Client: The target is a DUF6916 domain-containing protein from Geobacteraceae: MSEALTRSDFAGCLGSIFRVGPASDDQLELTLQQVSELTNCPGQESFSIILRGPAERLLQQGTYPFEHDRLGLQEIFIVPVARDKQGISYEAIFNRLVL

The starting nanobody, numbered sequentially along its chain, is: QVQLVESGGGLVQAGGSLRLSCAASGSISSFDNYGWYRQAPGKQRDFLAVINDDGDTVYADSVKGRFTISRDNAKNTAYLQMNSLKVEDTAVYYCAAFYIDPTYKSYWGQGTQVTVSS

Structure prediction before any mutation:
Amino acid sequence: MSEALTRSDFAGCLGSIFRVGPASDDQLELTLQQVSELTNCPGQESFSIILRGPAERLLQQGTYPFEHDRLGLQEIFIVPVARDKQGISYEAIFNRLVL
Amino acid sequence: QVQLVESGGGLVQAGGSLRLSCAASGSISSFDNYGWYRQAPGKQRDFLAVINDDGDTVYADSVKGRFTISRDNAKNTAYLQMNSLKVEDTAVYYCAAFYIDPTYKSYWGQGTQVTVSS
């Protein structure tokens, strides 16, 4: 049984906050800015999300244990893909087998 | 349809420099960001740098101070200046172009090989 989140789980949380970092006062807040449409191939589903963080603090590419009030603890691999004056955007891609 | 083409790769001695170019062609409405990434055989593709249309940049720690990303909006071209090259920098280097609005498709080049010899 998979505990992996679906596209719908993320779509229901648009605009919400994911937190990463030490449990005390160092946590970085990233806003769920977008959830892509689902892309289907035989036996596989794929979608992506965009998380938006502050401009002054870059998360290097990697997997982070994000905390979310509704979705719980989620290990998410993110890659920096954009920057503007207000923040840095990160993409995470989710692929799963559906047999 | 947009196409990205990298150039400027090749063989260089450790301590040397190379400048990579990424030319964007096709129906282009000016990308918000260009990025450079690399992948060595058997390894995960690594983020190197991103530059936005205002010239703001972010860099991976592994290349900060040695690599400089730039862009020429008139030419729809991004560059990666690589100095003080190390053998560990050997990889295929990929250019990518992104919009800040993620409903727009991102684009990737086919890559250019950089080989650093000792």
């Amino acid at each position: 049984m998979s505990e992996a989140l679906t596209r719908s789980d993320f779509a229901g949380c648009l605009g919400s906050i994911f937190r990463v970092g030490p449990a005390s006062d160092d946590q970085l807040e990233l806003t769920l800015q977008q959830v892509s449409e689902l892309t289907n191939c035989p036996g596989q589903e794929s979608f992506s999300i965009i998380l938006r963080g502050p401009a002054e603090r870059l998360l290097q590419q990697g997997t982070y244990p994000f905390e979310h009030d509704r979705l719980g603890l989620q290990e998410i691999f993110i890659v920096p893909v954009a920057r503007d004056k207000q923040g840095i955007s990160y993409e995470a891609i989710f692929n799963r087998l559906v047999l | 349809q947009v196409q990205l083409v990298e150039s400027g790769g090749g063989l260089v001695q450790a301590g040397g420099s190379l400048r990579l170019s990424c030319a964007a062609s096709g129906s282009i409405s000016s990308f918000d960001n260009y990025g450079w990434y690399r992948q060595a055989p058997g390894k995960q593709r690594d983020f190197l740098a991103v530059i936005n249309d205002d010239g703001d940049t972010v860099y991976a720690d592994s290349v900060k101070g040695r690599f400089t990303i730039s862009r020429d909006n008139a030419k729809n071209t991004a560059y990666l200046q690589m100095n003080s090259l190390k053998v560990e920098d050997t990889a295929v280097y990929y250019c990518a172009a992104f919009y800040i609005d993620p409903t727009y498709k991102s684009y990737w080049g086919q890559g250019t090989q950089v080989t650093v010899s000792s």

Consultant: All structures and binding outcomes here are computed, and none has been measured.

Client: Give me a call on T103D+S106K: keep, cut, or indifferent?

Consultant: Keep; predicted binding improves greatly, making this the working design. In the binder's CDR3, Ser106 has no steady contact, whereas Lys106 forms a salt bridge with target Glu91. Position 103 only grazes target Gln34 either way. Binder Ile100 and Tyr104 gain backbone hydrogen bonds to Gln34, and Tyr104 also bonds to Glu91. Charge pairing plausibly helps seat the loop, though neither substitution is isolated.

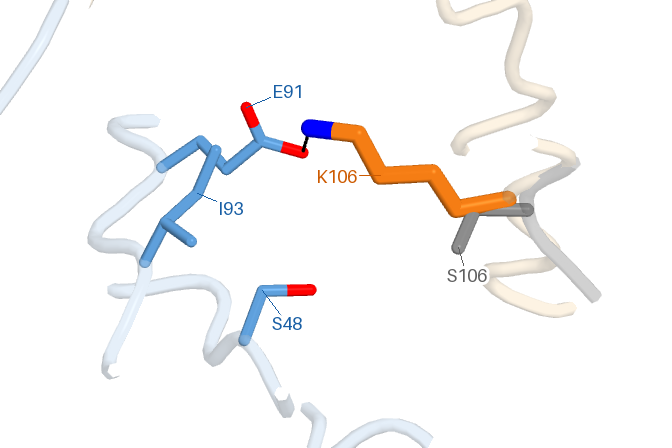
S106K near target Ser48, Glu91 and Ile93, with the old binder overlaid on the new pose, the old side chain gray, the new orange and target residues blue. These views use one predicted model apiece and draw its polar contacts as dashes; the discussion ignores those that don't recur across predictions.

Client: Would you keep the F98Y+I100L variant or drop it?

Consultant: Either way; predicted binding hardly shifts, so the working design stays. In CDR3, Tyr98 retains phenylalanine's packing on target Val81 but not on Glu91. Leu100 keeps the backbone bond to target Gln34 and moves its packing from Val81 to Ala82. Similar side chains seem to do similar jobs.

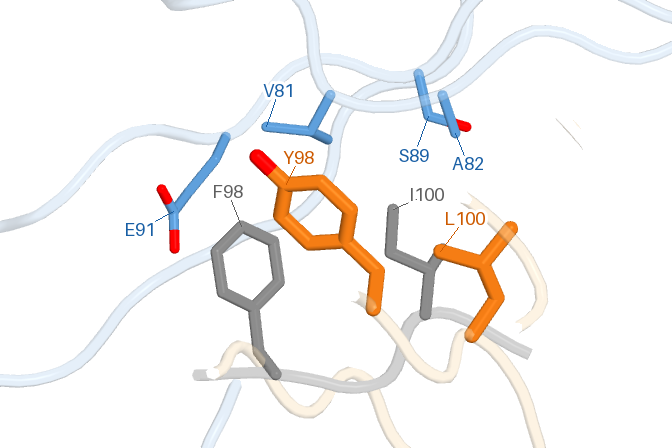
F98Y+I100L beside target Val81, Ala82, Ser89 and Glu91.

Client: Could you estimate whether Y104N+K106N strengthens, weakens or preserves binding?

Consultant: Preserves it, by this estimate, and the pair is not adopted. Binder Tyr104 lies across target Gln34, Ser36, Ser48, Ile50 and Glu91; the smaller asparagine reaches only Gln34 and Ile50. Asn106 hydrogen-bonds to Glu91 in place of the salt bridge. New CDR2 contacts may compensate: binder Asp54 pairs with target Lys85, and Asp56 rests on target Arg83.

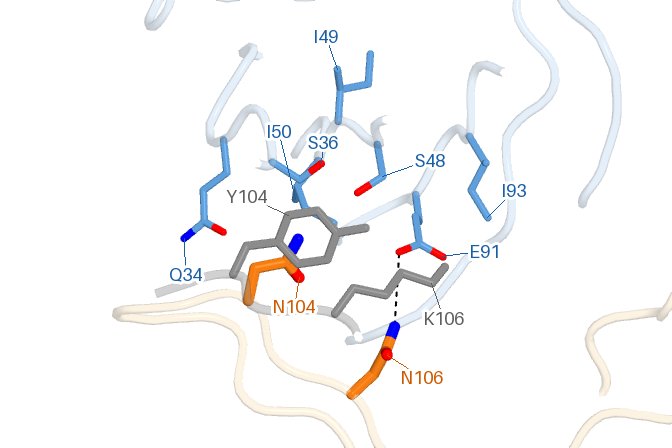
Y104N+K106N with target Gln34, Ser48, Ile50 and Glu91.

Client: If Y104Q went into the binder, would the complex be more or less stable?

Consultant: About equally stable in the prediction, so Tyr104 stays. Glutamine holds none of tyrosine's contacts, and binder Ile100 loses its bond to target Gln34. However, the pose shifts, bringing binder Gln44 to target Gln61, Asp56 to target Asp84 and Pro102 to target Gln34, which may offset the losses.

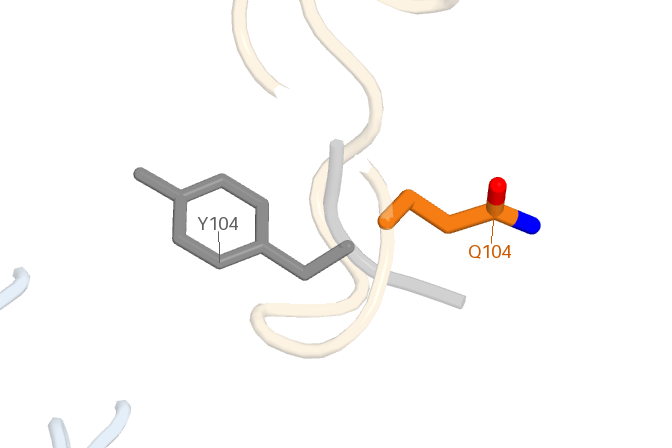
Y104Q with the old binder overlaid on the new pose and no target residue close enough to draw.

Client: Report the expected outcome of I100K relative to the working design.

Consultant: Likely comparable, and not carried forward. Binder Ile100 gives up its Val81 packing and Gln34 bond on the target. Lysine pairs with target Asp84 but sits near the positive Arg52, while binder Tyr104 lets go of target Glu91. Gains and costs apparently cancel.

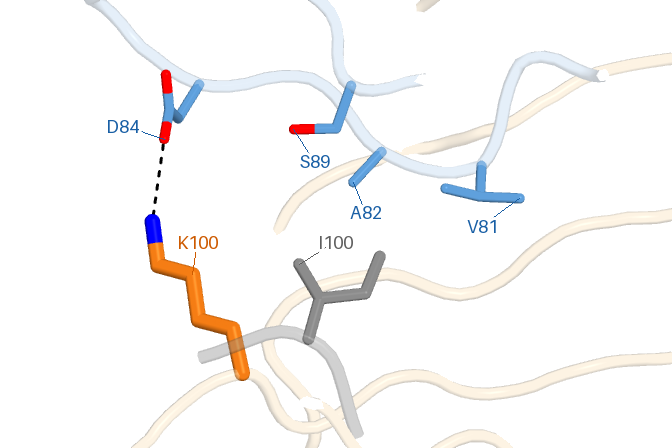
I100K near target Val81, Ala82, Asp84 and Ser89.

Client: Tell me whether N33T leaves binding better or worse.

Consultant: Better, as predicted, and it joins the working design. In CDR1, Asn33 hydrogen-bonds to the backbone of target Val81; threonine instead packs on target Ala82. Its methyl group probably suits that small nonpolar surface.

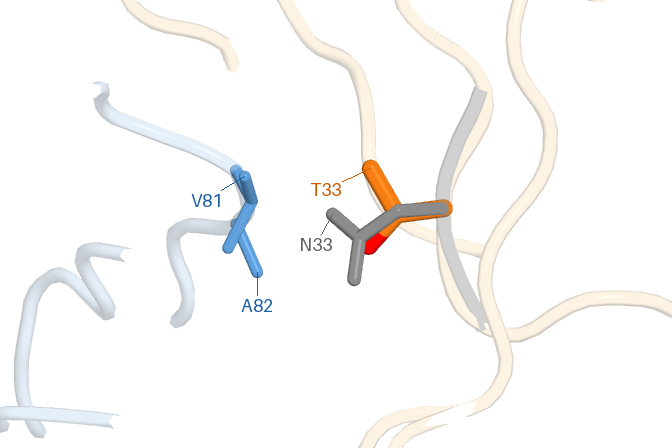
N33T beside target Val81 and Ala82, with the old binder overlaid on the new pose.

Client: What is your call on F98K+D103K: keep, cut, or indifferent?

Consultant: Cut; predicted binding worsens sharply. Binder Phe98 normally covers target Val81 and Asp103 skims target Gln34, but this variant has no reliable pose. A charge against valine is a plausible problem, although the charge reversal at 103 could also contribute.

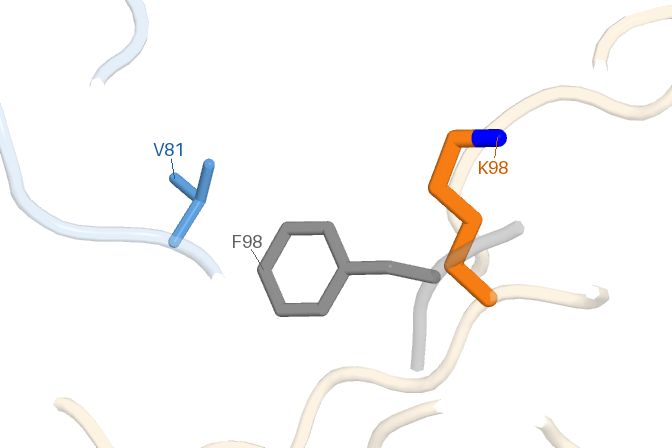
F98K beside target Val81.

Client: Would you keep P102G or drop it?

Consultant: Drop it; predicted binding suffers. Binder Pro102 only brushes target Gln34, and glycine actually gains a backbone hydrogen bond there, so contacts don't explain the decline. Proline's rigidity may help hold CDR3 in shape.

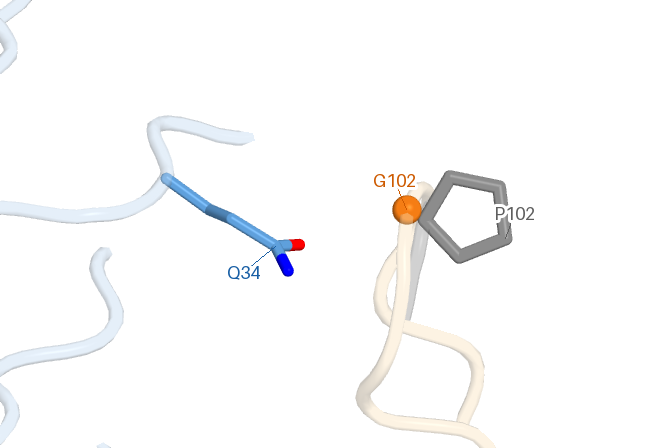
P102G beside target Gln34.

Client: Does D103E strengthen, weaken or preserve binding?

Consultant: Preserves it, by this estimate; Asp103 stays. Both acids make only glancing contact with target Gln34, so the extra length seems to offer nothing.

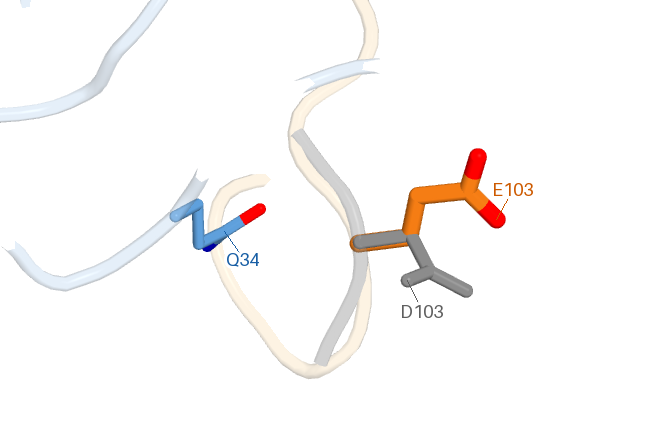
D103E beside target Gln34.

Client: With D56L, would the complex be more or less stable?

Consultant: Much less stable in the model, so it is dropped. In CDR2, Asp56 forms a salt bridge with target Lys85. Leucine instead packs on target Pro80, Ala82 and Arg83, and the pose shifts. Despite new contacts from binder Thr33 and Tyr37, framework hydrogen bonds break: Tyr37 to target Pro80, and Arg45 and Asp46 to target Gln61. The added packing seems a poor trade for those anchors.

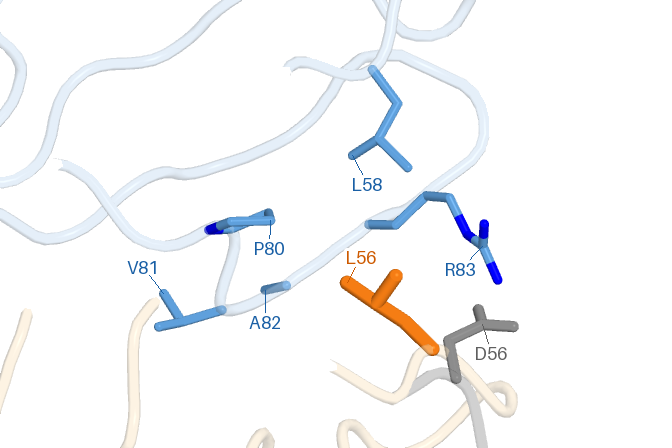
D56L near target Pro80, Ala82 and Arg83, with the old binder overlaid on the new pose.

Client: What is the expected outcome of V58L+Y99L?

Consultant: Likely improved, and both enter the working design. In CDR2, binder Val58 touches the target's Leu58 and Arg83; the longer leucine also reaches target Ile88, plausibly filling that hydrophobic patch better. Binder position 99 has no steady contact before or after, but could influence CDR3, where Asp101 gains a salt bridge with target Arg52. Binder Val50 and Tyr104 lose some packing. The credit belongs to the pair.

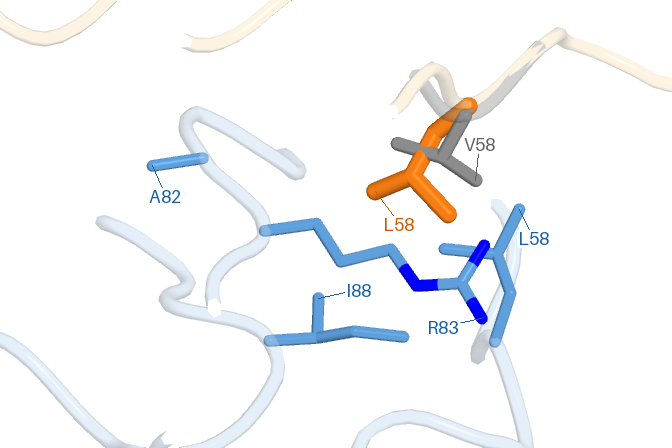
V58L with target Leu58, Ala82, Arg83 and Ile88.

Client: Does L58F+Y104N leave binding better or worse?

Consultant: Far worse by prediction, so it is discarded. No dependable pose emerges to compare with binder Leu58 on its patch and Tyr104 on target Gln34, Ile50 and Glu91. Asn104 is tolerated in an earlier pairing, which suggests the bulky phenylalanine is at fault, but the background differs.

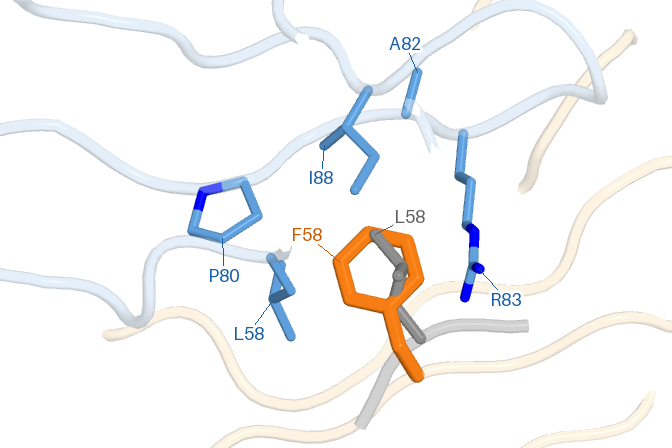
L58F with target Leu58, Pro80, Arg83 and Ile88.

Client: Keep, cut, or indifferent on Y59F+Y104W?

Consultant: Cut; predicted binding worsens. In CDR2, Phe59 retains tyrosine's backbone bond to target Gln60. Trp104 keeps target Gln34 and Ile50 but, lacking the hydroxyl, loses the bond to Glu91. Binder Ile100 also leaves target Ala82, and Asp101 leaves target Gln34 and Arg52. That wider loosening may matter more, since other variants tolerate losing Tyr104.

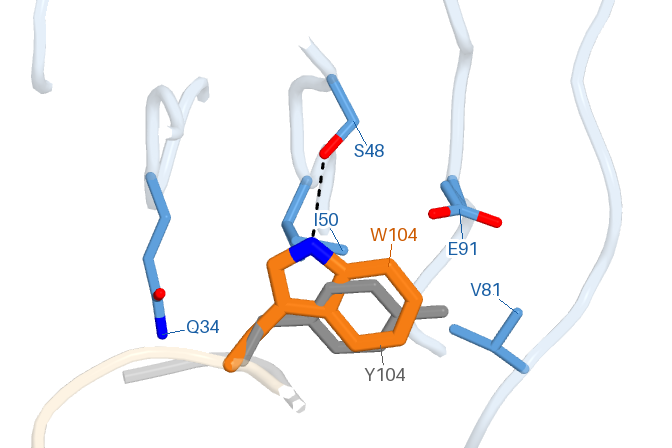
Y104W with target Gln34, Ser48, Ile50 and Glu91.

Client: Would you keep or drop D56G+F98Y?

Consultant: Drop it; predicted binding suffers. Binder position 56 now only grazes target Arg83 with either residue, Tyr98 still packs on target Val81, and binder Asn52 gains packing on Arg83. These contacts don't account for the loss. Tyr98 appears in an earlier neutral pair, so glycine's flexibility is a tentative suspect.

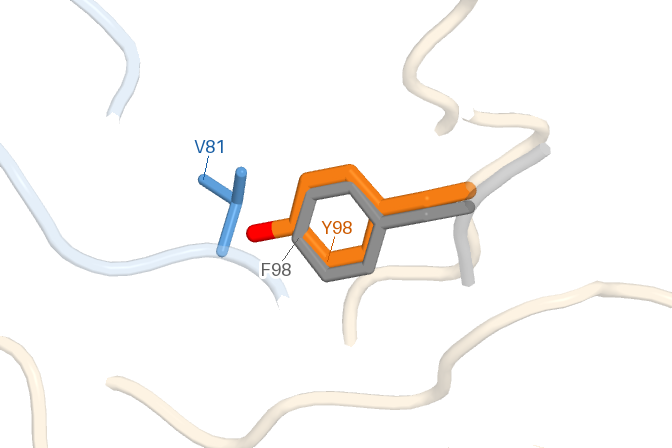
F98Y beside target Val81.

Client: What is your estimate for I100L+P102I: stronger, weaker or unchanged?

Consultant: Weaker, by this estimate, and not adopted. Binder Leu100 retains packing on target Ala82 but loses the backbone bond to Gln34, which Ile102, like proline, scarcely contacts. Binder Val50 gains Ala82, while Asp101 loses target Gln34 and Arg52. Removing proline may again unsettle the loop, though it is not isolated here.

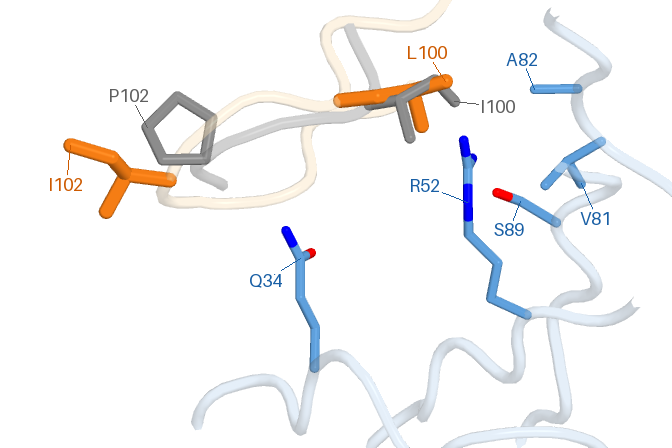
I100L+P102I with target Gln34, Arg52, Val81 and Ala82.

Client: Would T33I+D103G make the complex more or less stable?

Consultant: Less stable, as modelled, so neither is kept. Binder Ile33 packs on target Ala82 as threonine does, and position 103 remains peripheral. Binder Asp56 gains target Asp84 and Lys85, but Ile100 loses Ala82 and Asp101 again loses target Gln34 and Arg52. Either a larger residue at 33 or a looser backbone at 103 could disturb CDR3.

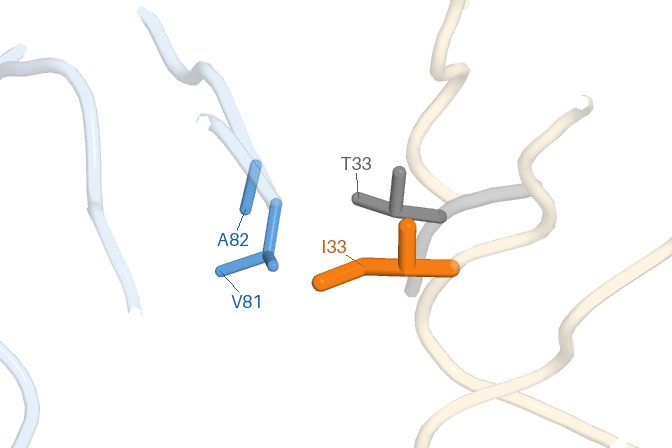
T33I beside target Val81 and Ala82.

Client: Report the expected outcome of T33Y+P102H.

Consultant: Likely much impaired, so it is set aside. Binder Tyr33 still packs on target Ala82, and His102 gains a backbone bond to target Gln34 as Ile100 loses its own. In the framework, Tyr37 loses its bond to target Pro80, and Phe47 its packing on target Gln61. The large ring at 33 may pry this region apart.

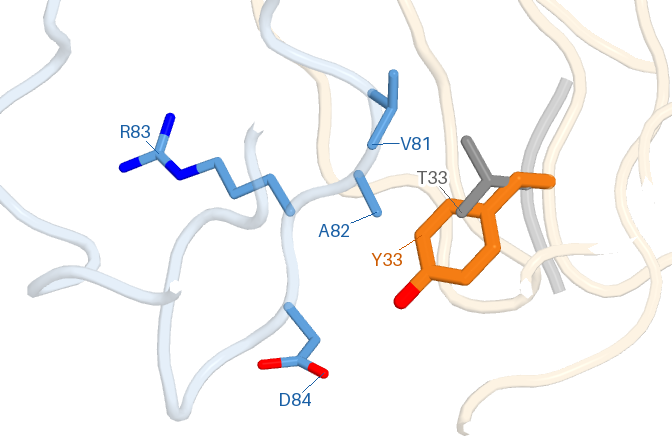
T33Y with target Val81, Ala82, Arg83 and Asp84.

Client: Does P102H alone leave binding better or worse?

Consultant: Worse in the prediction, so Pro102 stays. Histidine makes no lasting contact. Binder Asp103 takes up target Gln34 and Tyr104 bonds to target Ser89, but Ile100 and Asp101 lose Gln34, and the salt bridge to target Arg52 breaks. This supports a shaping role for proline. The decline is smaller than with T33Y included, suggesting that Tyr33 adds its own cost.

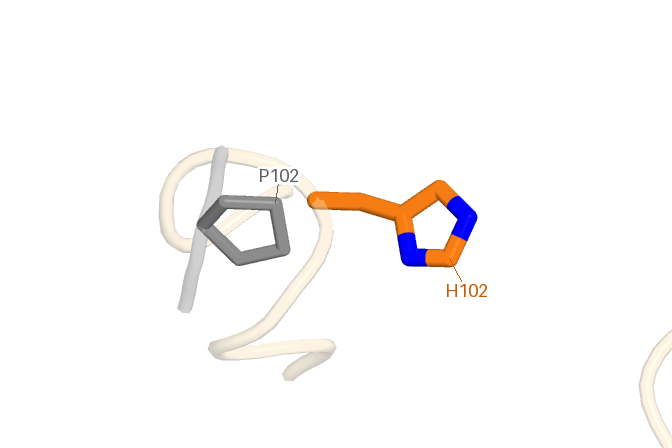
P102H with the old binder overlaid on the new pose and no target residue close enough to draw.

Client: Which design comes out best overall?

Consultant: The one carrying N33T+V58L+Y99L+T103D+S106K, with a confidently modelled interface and far better predicted binding than the start: QVQLVESGGGLVQAGGSLRLSCAASGSISSFDTYGWYRQAPGKQRDFLAVINDDGDTLYADSVKGRFTISRDNAKNTAYLQMNSLKVEDTAVYYCAAFLIDPDYKKYWGQGTQVTVSS

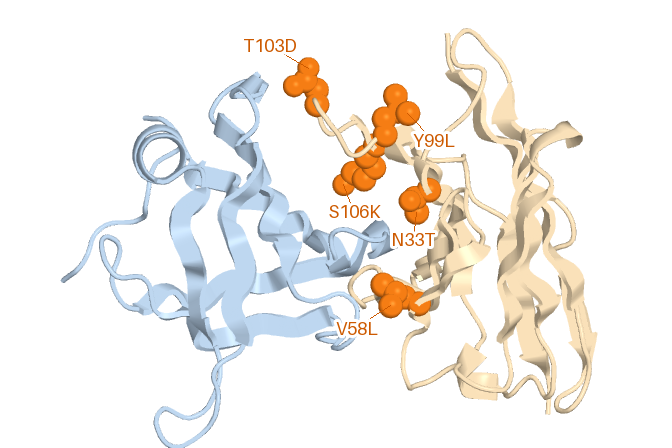
The final complex, target pale blue and binder pale orange, with side chains that differ from the start as orange spheres.

Client: What does this target want from a binder?

Consultant: The predictions favor an intact framework grip, with binder Tyr37 bonded to the backbone of target Pro80, Gln44 on target Phe77, Arg45, Asp46 and Phe47 on target Gln61, and Asp61 on target Gln60. They favor fitted nonpolar packing: compact threonine at binder 33 against target Ala82, Val50 and an aromatic at 98 against target Val81, and leucine at 58 against the target's Leu58, Arg83 and Ile88.

In CDR3, they favor proline at 102, Asp101 paired with target Arg52, and backbone bonds from 100 and 104 to target Gln34. Tyr104 and Lys106 suit target Glu91, though neither appears indispensable, and either acid serves at 103.

They disfavor replacing binder Pro102 or putting leucine at 56. With less certainty, because the evidence comes from paired substitutions, they also disfavor large rings at 33 or 58, tryptophan at 104, glycine at 56 or 103, and lysines at 98 and 103.